Mutating a nanobody against a Listeria DUF1433 protein

The starting design is a 126-residue nanobody modelled on a DUF1433 domain-containing protein from Listeria, possibly one domain of it. Every structure and binding outcome here is computed, and none is measured. Residues are numbered sequentially along each chain, without an antibody numbering scheme.

Target: MKKHQEIIEKEAPRIEQFLKYNYNNINKLSFTHVKVSPMGIPYIEGFINNDENLFFSATIYDEHFENSISVPKDVSNWRKNEINKTVSEIQQQEKNKNP

Starting design: DVQLVESGGGLVQAGGSLRVSCAASGRTDSIFLMGWFRQAPGKEREFVAAINWSSGSTYYADSVKGRFTISRDSAKNTVYLQMNSLKPEDTAVYYCAADVYPDSGSRSSRELEQYWGQGTQVTVSS

Predicted starting complex, target first:
Amino acid sequence: MKKHQEIIEKEAPRIEQFLKYNYNNINKLSFTHVKVSPMGIPYIEGFINNDENLFFSATIYDEHFENSISVPKDVSNWRKNEINKTVSEIQQQEKNKNP
Amino acid sequence: DVQLVESGGGLVQAGGSLRVSCAASGRTDSIFLMGWFRQAPGKEREFVAAINWSSGSTYYADSVKGRFTISRDSAKNTVYLQMNSLKPEDTAVYYCAADVYPDSGSRSSRELEQYWGQGTQVTVSS
């Protein structure tokens, strides 16, 4: 439990940055679980806008979260562009604007 | 239900290359992860590589990094494992696996279900 909360604290800002940059209508994220898949890949579960039907799963293997997230079709329809930017790309882009 | 069928195994000389494929059918919309495990005689089954179905992100065991590449063709619901610079110790039965959300509606708090193929033999001769 305590280790799972530390993982969420570390990765939540990155997942939030990714979702809000790449998708419209993202107001609030709730992070619920840190799990390991049967294949052995760790991931974080949560939901969007206080709506458990807007469920997401974000993988975090060896490194930090970058772009590896599963969202339902309703959220996919909110995507701003055809191709999502990774957290690293978003952060580099913000750095270029404010050197 | 998800069905997984491997193909492409065979005999290859050390230093050679081989590509194995895994075709998925059934509830393919519910796949979270697909990947490969292998089992050599007298050894436990070990993780080789995985790919996140929606994002395309890849994960590799240290023993295969730089030599093996996992990829997908979403139009064919198929995952590939390209194996280069093969060594005799890569000899094993290669199993396709999928971690899939259950078919009971909501994805929240549901445990992923794992599905397996029958395996395909890869033999690397010295």

The binder gathers Leu33 of CDR1, Ala50 of CDR2 and framework Phe37 and Phe47 around Met39, in a target loop. From CDR3, Asp99 hydrogen bonds to the target's Ser37 and Met39 backbone, while Leu112 and Gln114 rest against target Pro38. The binder's Phe32 lies across the target's strands, and CDR2 makes hydrogen bonds along target residues 67 to 69. Each mutant is built on, and compared with, the best design so far, called the working design.

Provided Ser57→Gly + Ser109→Asp are present, the binder's predicted hold on the target stays about the same. In CDR2, residue 57 gives up its hydrogen bond to target Asn67, and in CDR3, residue 109 loses its faint contact with target Lys35 and Glu45. The binder's Arg110 gains a backbone hydrogen bond to that lysine, which may compensate.

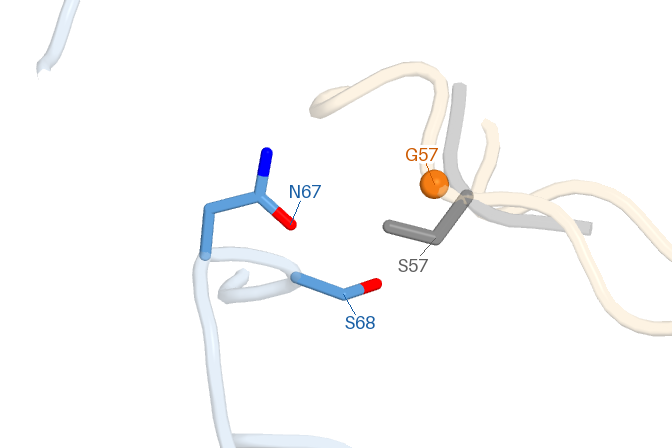
Ser57→Gly near target Asn67 and Ser68, with the old side chain gray, the new one orange and target residues blue. The close-ups each come from a single predicted structure, whose polar contacts are dashed; a bond that most other predictions lack is treated as absent in the text.

My guess from the model is that Leu33→Lys + Tyr101→Trp greatly weakens binding. The mutant has no reliable pose, so its contacts are unknown. Binder Leu33 normally packs against target Met39 and Ile41, an unfriendly place for a charge, and Tyr101 in CDR3 hydrogen bonds to target Ser57 through a hydroxyl that tryptophan lacks. Either change could be responsible.

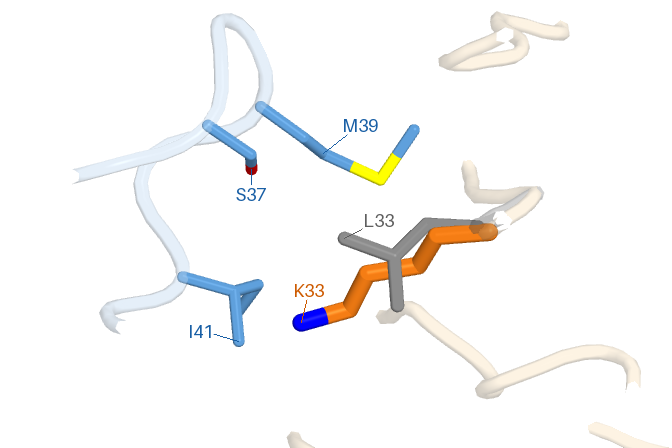
Leu33→Lys, laid onto the earlier design's pose, near target Ser37, Met39 and Ile41.

Benchmarked against the working design, Ser108→Tyr ranks about equally for predicted binding. This CDR3 serine has no steady partner, whereas the tyrosine reaches Glu52 in a target loop. A ring against a charged side chain probably buries little useful nonpolar surface.

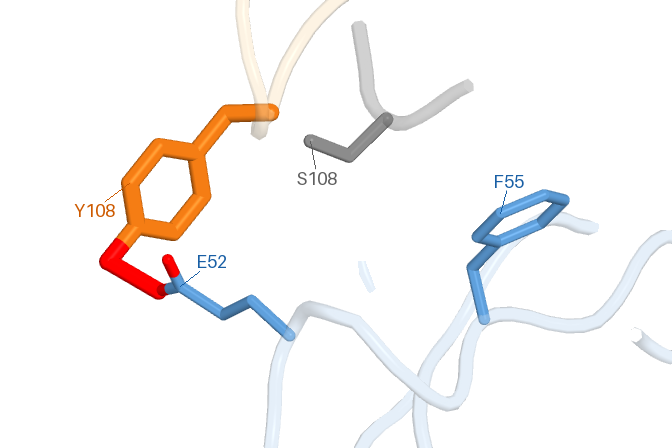
Ser108→Tyr near target Glu52 and Phe55.

The binder carrying Leu33→Met + Ser55→Asp underperforms the working design in modelled binding. Methionine keeps the packing on target Met39 and Ile41, but the CDR2 aspartate loses serine's hydrogen bond to target Ser68. The bonds from binder Ser57 to target Asn67 and from binder Tyr59 to target Thr59 also go. A carboxylate may unsettle this polar network, though the methionine could share the blame.

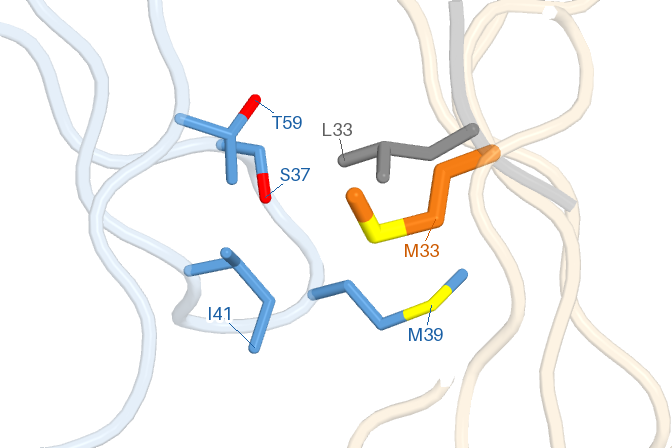
Leu33→Met near target Ser37, Met39, Ile41 and Thr59.

With Phe32→Gln + Tyr59→Trp, predicted binding comes out weaker than for the working design. Glutamine replaces the CDR1 ring's packing on target Tyr43, Ser57, Thr59 and Ser70 with a hydrogen bond to that Ser57. In CDR2, tryptophan still covers target Ile41 and Tyr61 but drops the hydrogen bonds to target Thr59 and Ser68. Binder Phe47 and Ala50 also leave target Met39. Lost nonpolar cover is a plausible cause, though the mutations are not separated.

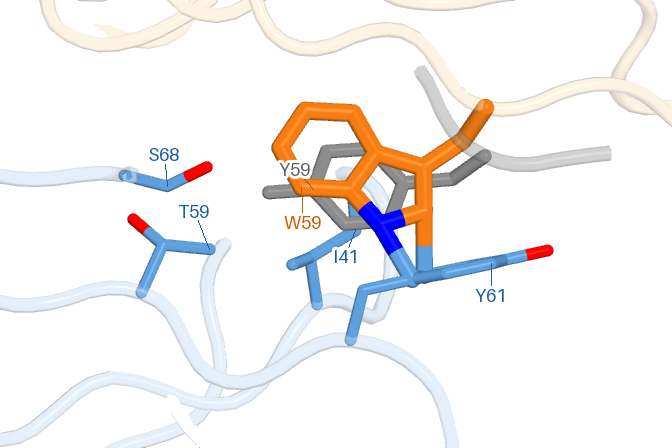
Tyr59→Trp near target Ile41, Thr59, Tyr61 and Ser68.

Ala97→Leu is likely a wash for predicted binding. At the base of CDR3, both side chains only graze target Met39. Binder Phe47 and Ala50 pick up target Ile41 while Ala50 leaves Met39, so the packing seems rearranged more than enlarged.

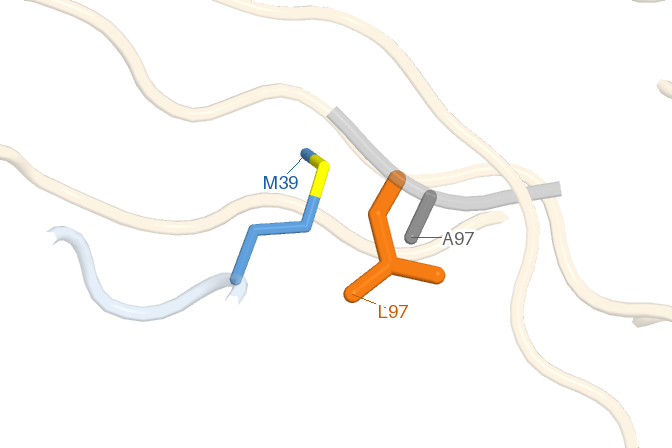
Ala97→Leu near target Met39.

Provided Leu33→His + Tyr59→Ile are present, the binder's hold is expected to loosen. Histidine retains target Met39 and Ile41 and adds target Thr59. Isoleucine keeps target Ile41 and Tyr61 but cannot make tyrosine's hydrogen bonds, and binder Phe47 and Ala50 again leave Met39. A polar ring may suit this greasy patch less well than leucine, but the pair leaves that unproven.

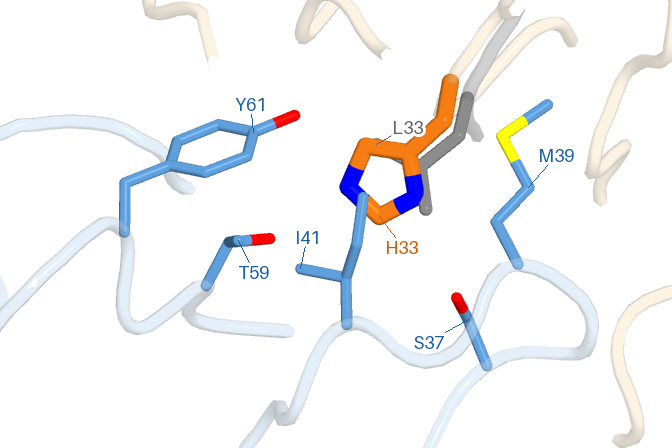
Leu33→His near target Ser37, Met39, Ile41, Thr59 and Tyr61.

My guess from the model is that Pro102→Ser + Gln114→Met strengthens binding. Both are in CDR3. Where glutamine packs only on target Pro38, methionine also reaches Met39, a reasonable match for a nonpolar loop. Residue 102 has no steady contact in either form, although removing proline could relax the backbone. Binder Arg110 gains a backbone hydrogen bond to target Lys35, and Ala50 leaves Met39. Neither mutation can be credited alone, and both enter the working design.

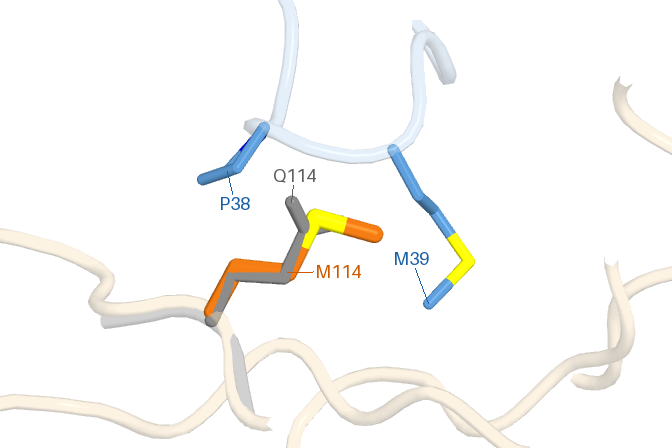
Gln114→Met near target Pro38 and Met39.

Benchmarked against this new working design, Gly35→Leu ranks lower for predicted binding. The CDR1 glycine scarcely meets target Met39. Leucine packs on Met39 and Ile41, and binder Ala97 and Trp116 also come against Met39. However, binder Leu33 loses that methionine, and Ser54 and Ser55 lose their hydrogen bonds to target Ile69 and Ser68. Glycine probably leaves room that Met39 needs, and filling it may shift the whole binder.

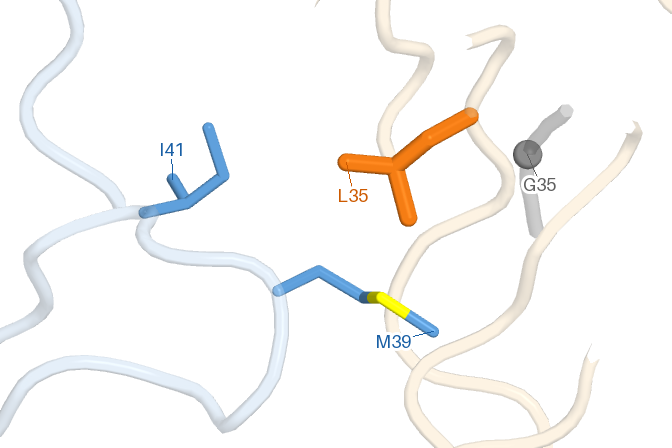
Gly35→Leu near target Met39 and Ile41.

The binder carrying Tyr59→Gln roughly matches the working design in modelled binding. Glutamine keeps contact with target Tyr61 but gives up target Ile41 and the hydrogen bonds to target Thr59 and Ser68. Binder Ser55 also loses its bond to Ser68. For all its contacts, the tyrosine appears dispensable.

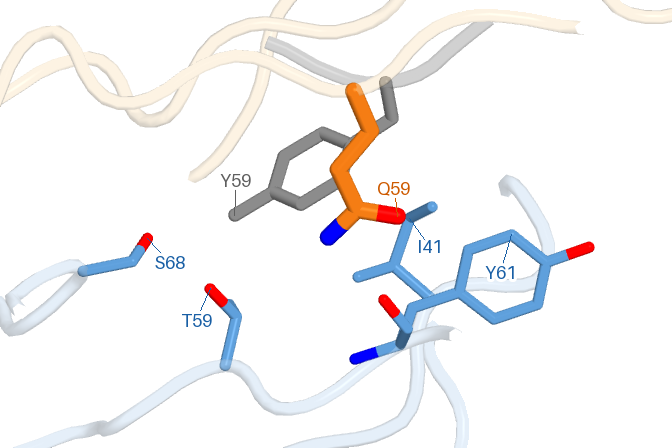
Tyr59→Gln near target Ile41, Thr59, Tyr61 and Ser68.

With Asn52→Leu, predicted binding comes out stronger than for the working design. This CDR2 residue trades a hydrogen bond to target Ser68 for packing on target Thr59, Ser68 and Ile69, and binder Ser54 settles against target Ser70. Binder Ser55 and Ser57 lose their bonds to target Ser68 and Asn67. Covering the strand surface seems worth more than these hydrogen bonds, which water could readily replace. Leu52 joins the working design.

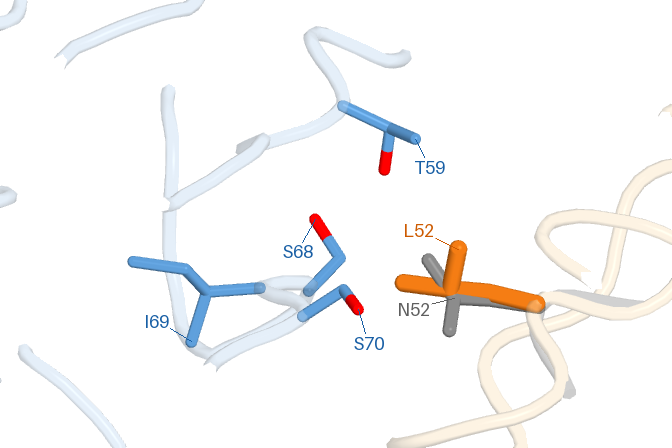
Asn52→Leu near target Thr59, Ser68, Ile69 and Ser70.

Ser108→Tyr, on this updated background, is likely a wash in the model. The serine now brushes target Thr32, His33, Glu45 and Glu52. Tyrosine again packs on Glu52, while binder Arg107 loses a hydrogen bond to target Asn53, so one peripheral contact may simply replace another.

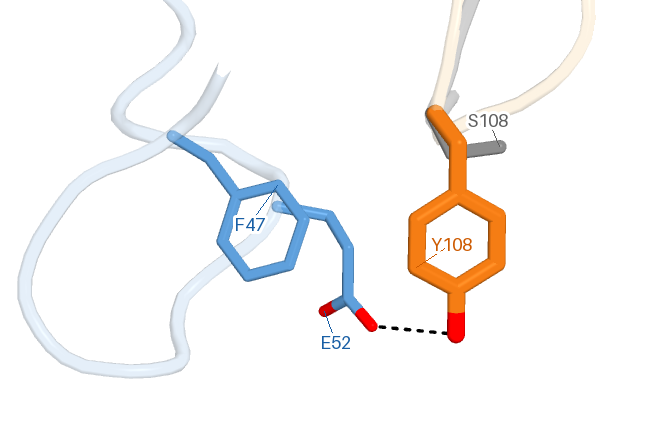
Ser108→Tyr near target Phe47 and Glu52.

Provided Ser57→Ala is present, the binder's predicted hold is essentially unchanged. By now the serine makes only glancing contact with target Asn67 and Ser68, so its hydroxyl probably has little to lose. Alanine packs on Ser68 without evident benefit.

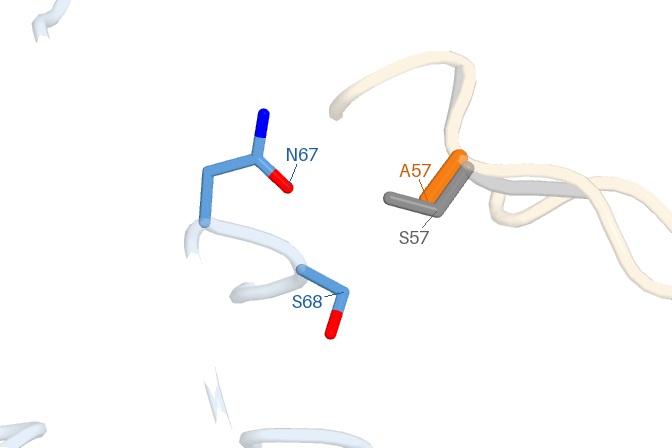
Ser57→Ala near target Asn67 and Ser68.

My guess from the model is that Ser57→Glu + Met114→Thr weakens binding sharply. Glutamate presses on target Ser68 with no salt bridge to offset its charge. Threonine, shorter and branched, loses target Met39 and hardly reaches Pro38. An unpaired charge, an uncovered loop or both could account for the drop.

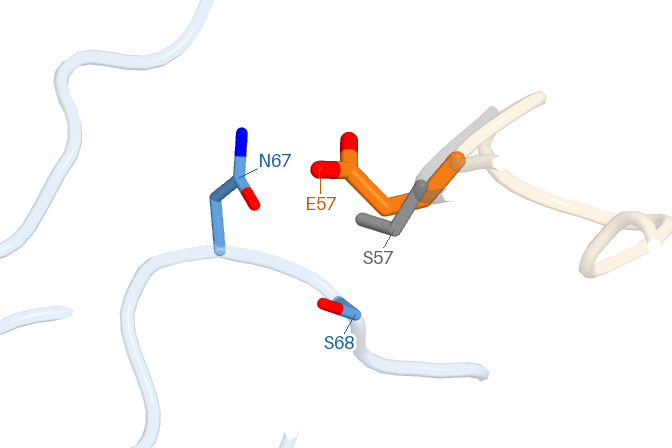
Ser57→Glu near target Asn67 and Ser68.

Benchmarked against the working design, Tyr59→Thr + Ser104→Thr ranks higher for predicted binding. The smaller residue 59 keeps target Tyr61 while releasing target Ile41 and Thr59. Binder Leu52 and Ser57 gain backbone hydrogen bonds to Tyr61, and binder Ser54 switches its hydrogen bond from target Ile69 to Ser70. Leu52 leaves target Thr59, and binder Tyr101 leaves target Phe55. Removing the ring may let CDR2 reseat. Residue 104 in CDR3 has no steady contact before or after, but an indirect effect remains possible. Both mutations are carried forward.

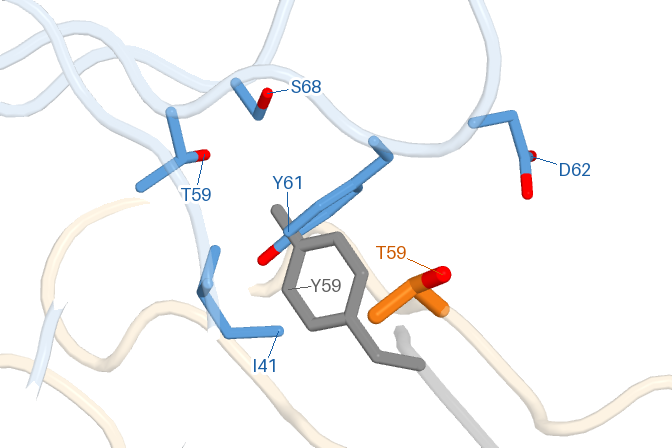
Tyr59→Thr near target Ile41, Thr59, Tyr61, Asp62 and Ser68.

The binder carrying Arg107→Lys + Ser108→Tyr performs on a par with the working design in modelled binding. In CDR3, lysine does not keep arginine's salt bridge to target Glu52, but the neighbouring tyrosine now packs on that glutamate and hydrogen bonds to it. The exchange appears even.

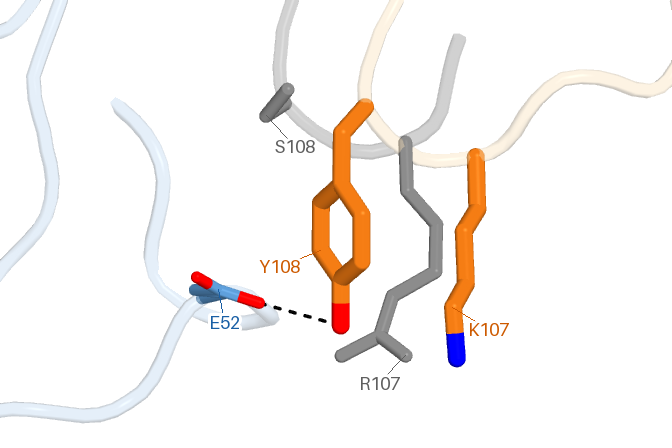
Arg107→Lys + Ser108→Tyr near target Glu52.

With Phe32→Leu + Thr59→Tyr, predicted binding comes out weaker than for the working design. Leucine keeps target Ser57 but loses target Tyr43 and Thr59. The restored tyrosine regains target Ile41 and Thr59, while the backbone hydrogen bonds from binder Leu52 and Ser57 to target Tyr61 disappear and binder Ser54 returns to target Ile69. This reversal supports the idea that residue 59 governs how CDR2 sits, though losing the Phe32 ring could also explain the outcome.

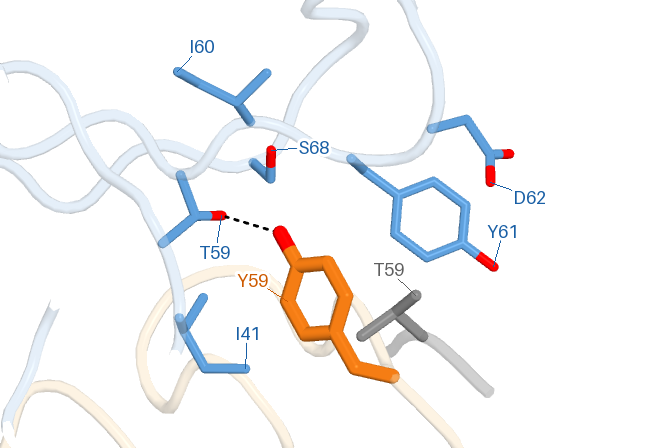
Thr59→Tyr near target Ile41, Thr59, Ile60, Tyr61, Asp62 and Ser68.

Met114→Gln is likely a wash for predicted binding. Glutamine keeps target Pro38 and loses Met39, which binder Phe47 picks up in place of Ile41. Binder Arg107 and Ser109 lose their polar links to target Glu52 and Lys35. Methionine is apparently unnecessary on this background, which cautions against crediting it with the earlier gain. The working design keeps Met114.

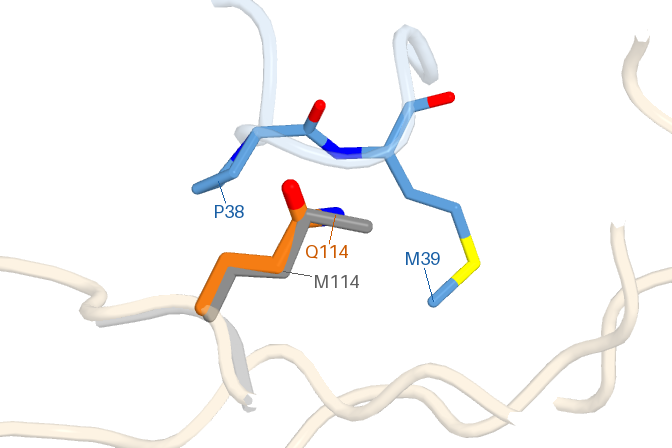
Met114→Gln near target Pro38 and Met39.

The best design overall carries Asn52→Leu + Tyr59→Thr + Pro102→Ser + Ser104→Thr + Gln114→Met. It ranks far above the start for predicted binding, and its interface is modelled with confidence.

Final design: DVQLVESGGGLVQAGGSLRVSCAASGRTDSIFLMGWFRQAPGKEREFVAAILWSSGSTTYADSVKGRFTISRDSAKNTVYLQMNSLKPEDTAVYYCAADVYSDTGSRSSRELEMYWGQGTQVTVSS

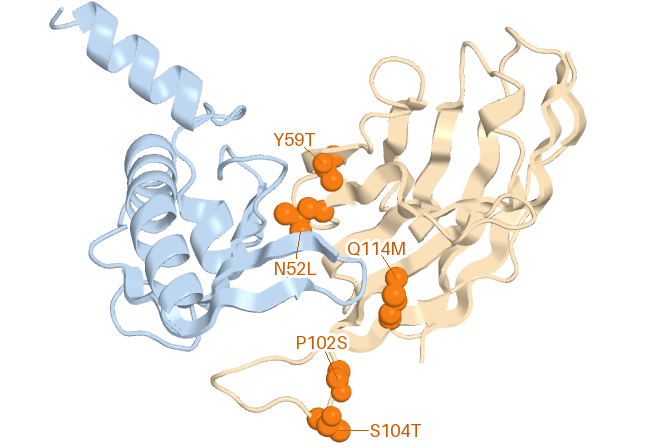
The final complex, with the target pale blue, the binder pale orange and side chains that differ from the start as orange spheres.

The predictions favor a nonpolar cradle for the target's Pro38, Met39 and Ile41, built from binder Leu33, Phe37, Phe47 and Leu112, with Gly35 leaving space. Position 114 accepts methionine or glutamine, both long enough to reach Pro38. Binder Asp99 hydrogen bonds to this same loop and Tyr101 to target Ser57, although neither is tested alone. On the strands, the predictions favor keeping the aromatic Phe32 over target Tyr43 and, most clearly, placing leucine at binder position 52 against target Ser68 and Ile69. Small, neutral side chains suit binder positions 57 and 59, apparently allowing backbone hydrogen bonds to target Tyr61. At the rim, binder Lys65 pairs with target Asp62 and Arg107 with target Glu52, but tyrosine at binder position 108 brings no predicted gain.

The clearest thing to avoid is bulk at binder position 35. Replacing Phe32 or Leu33, putting acids at 55 or 57, and shortening 114 to threonine all accompany weaker predicted binding, though only in paired mutants, so those warnings are less certain.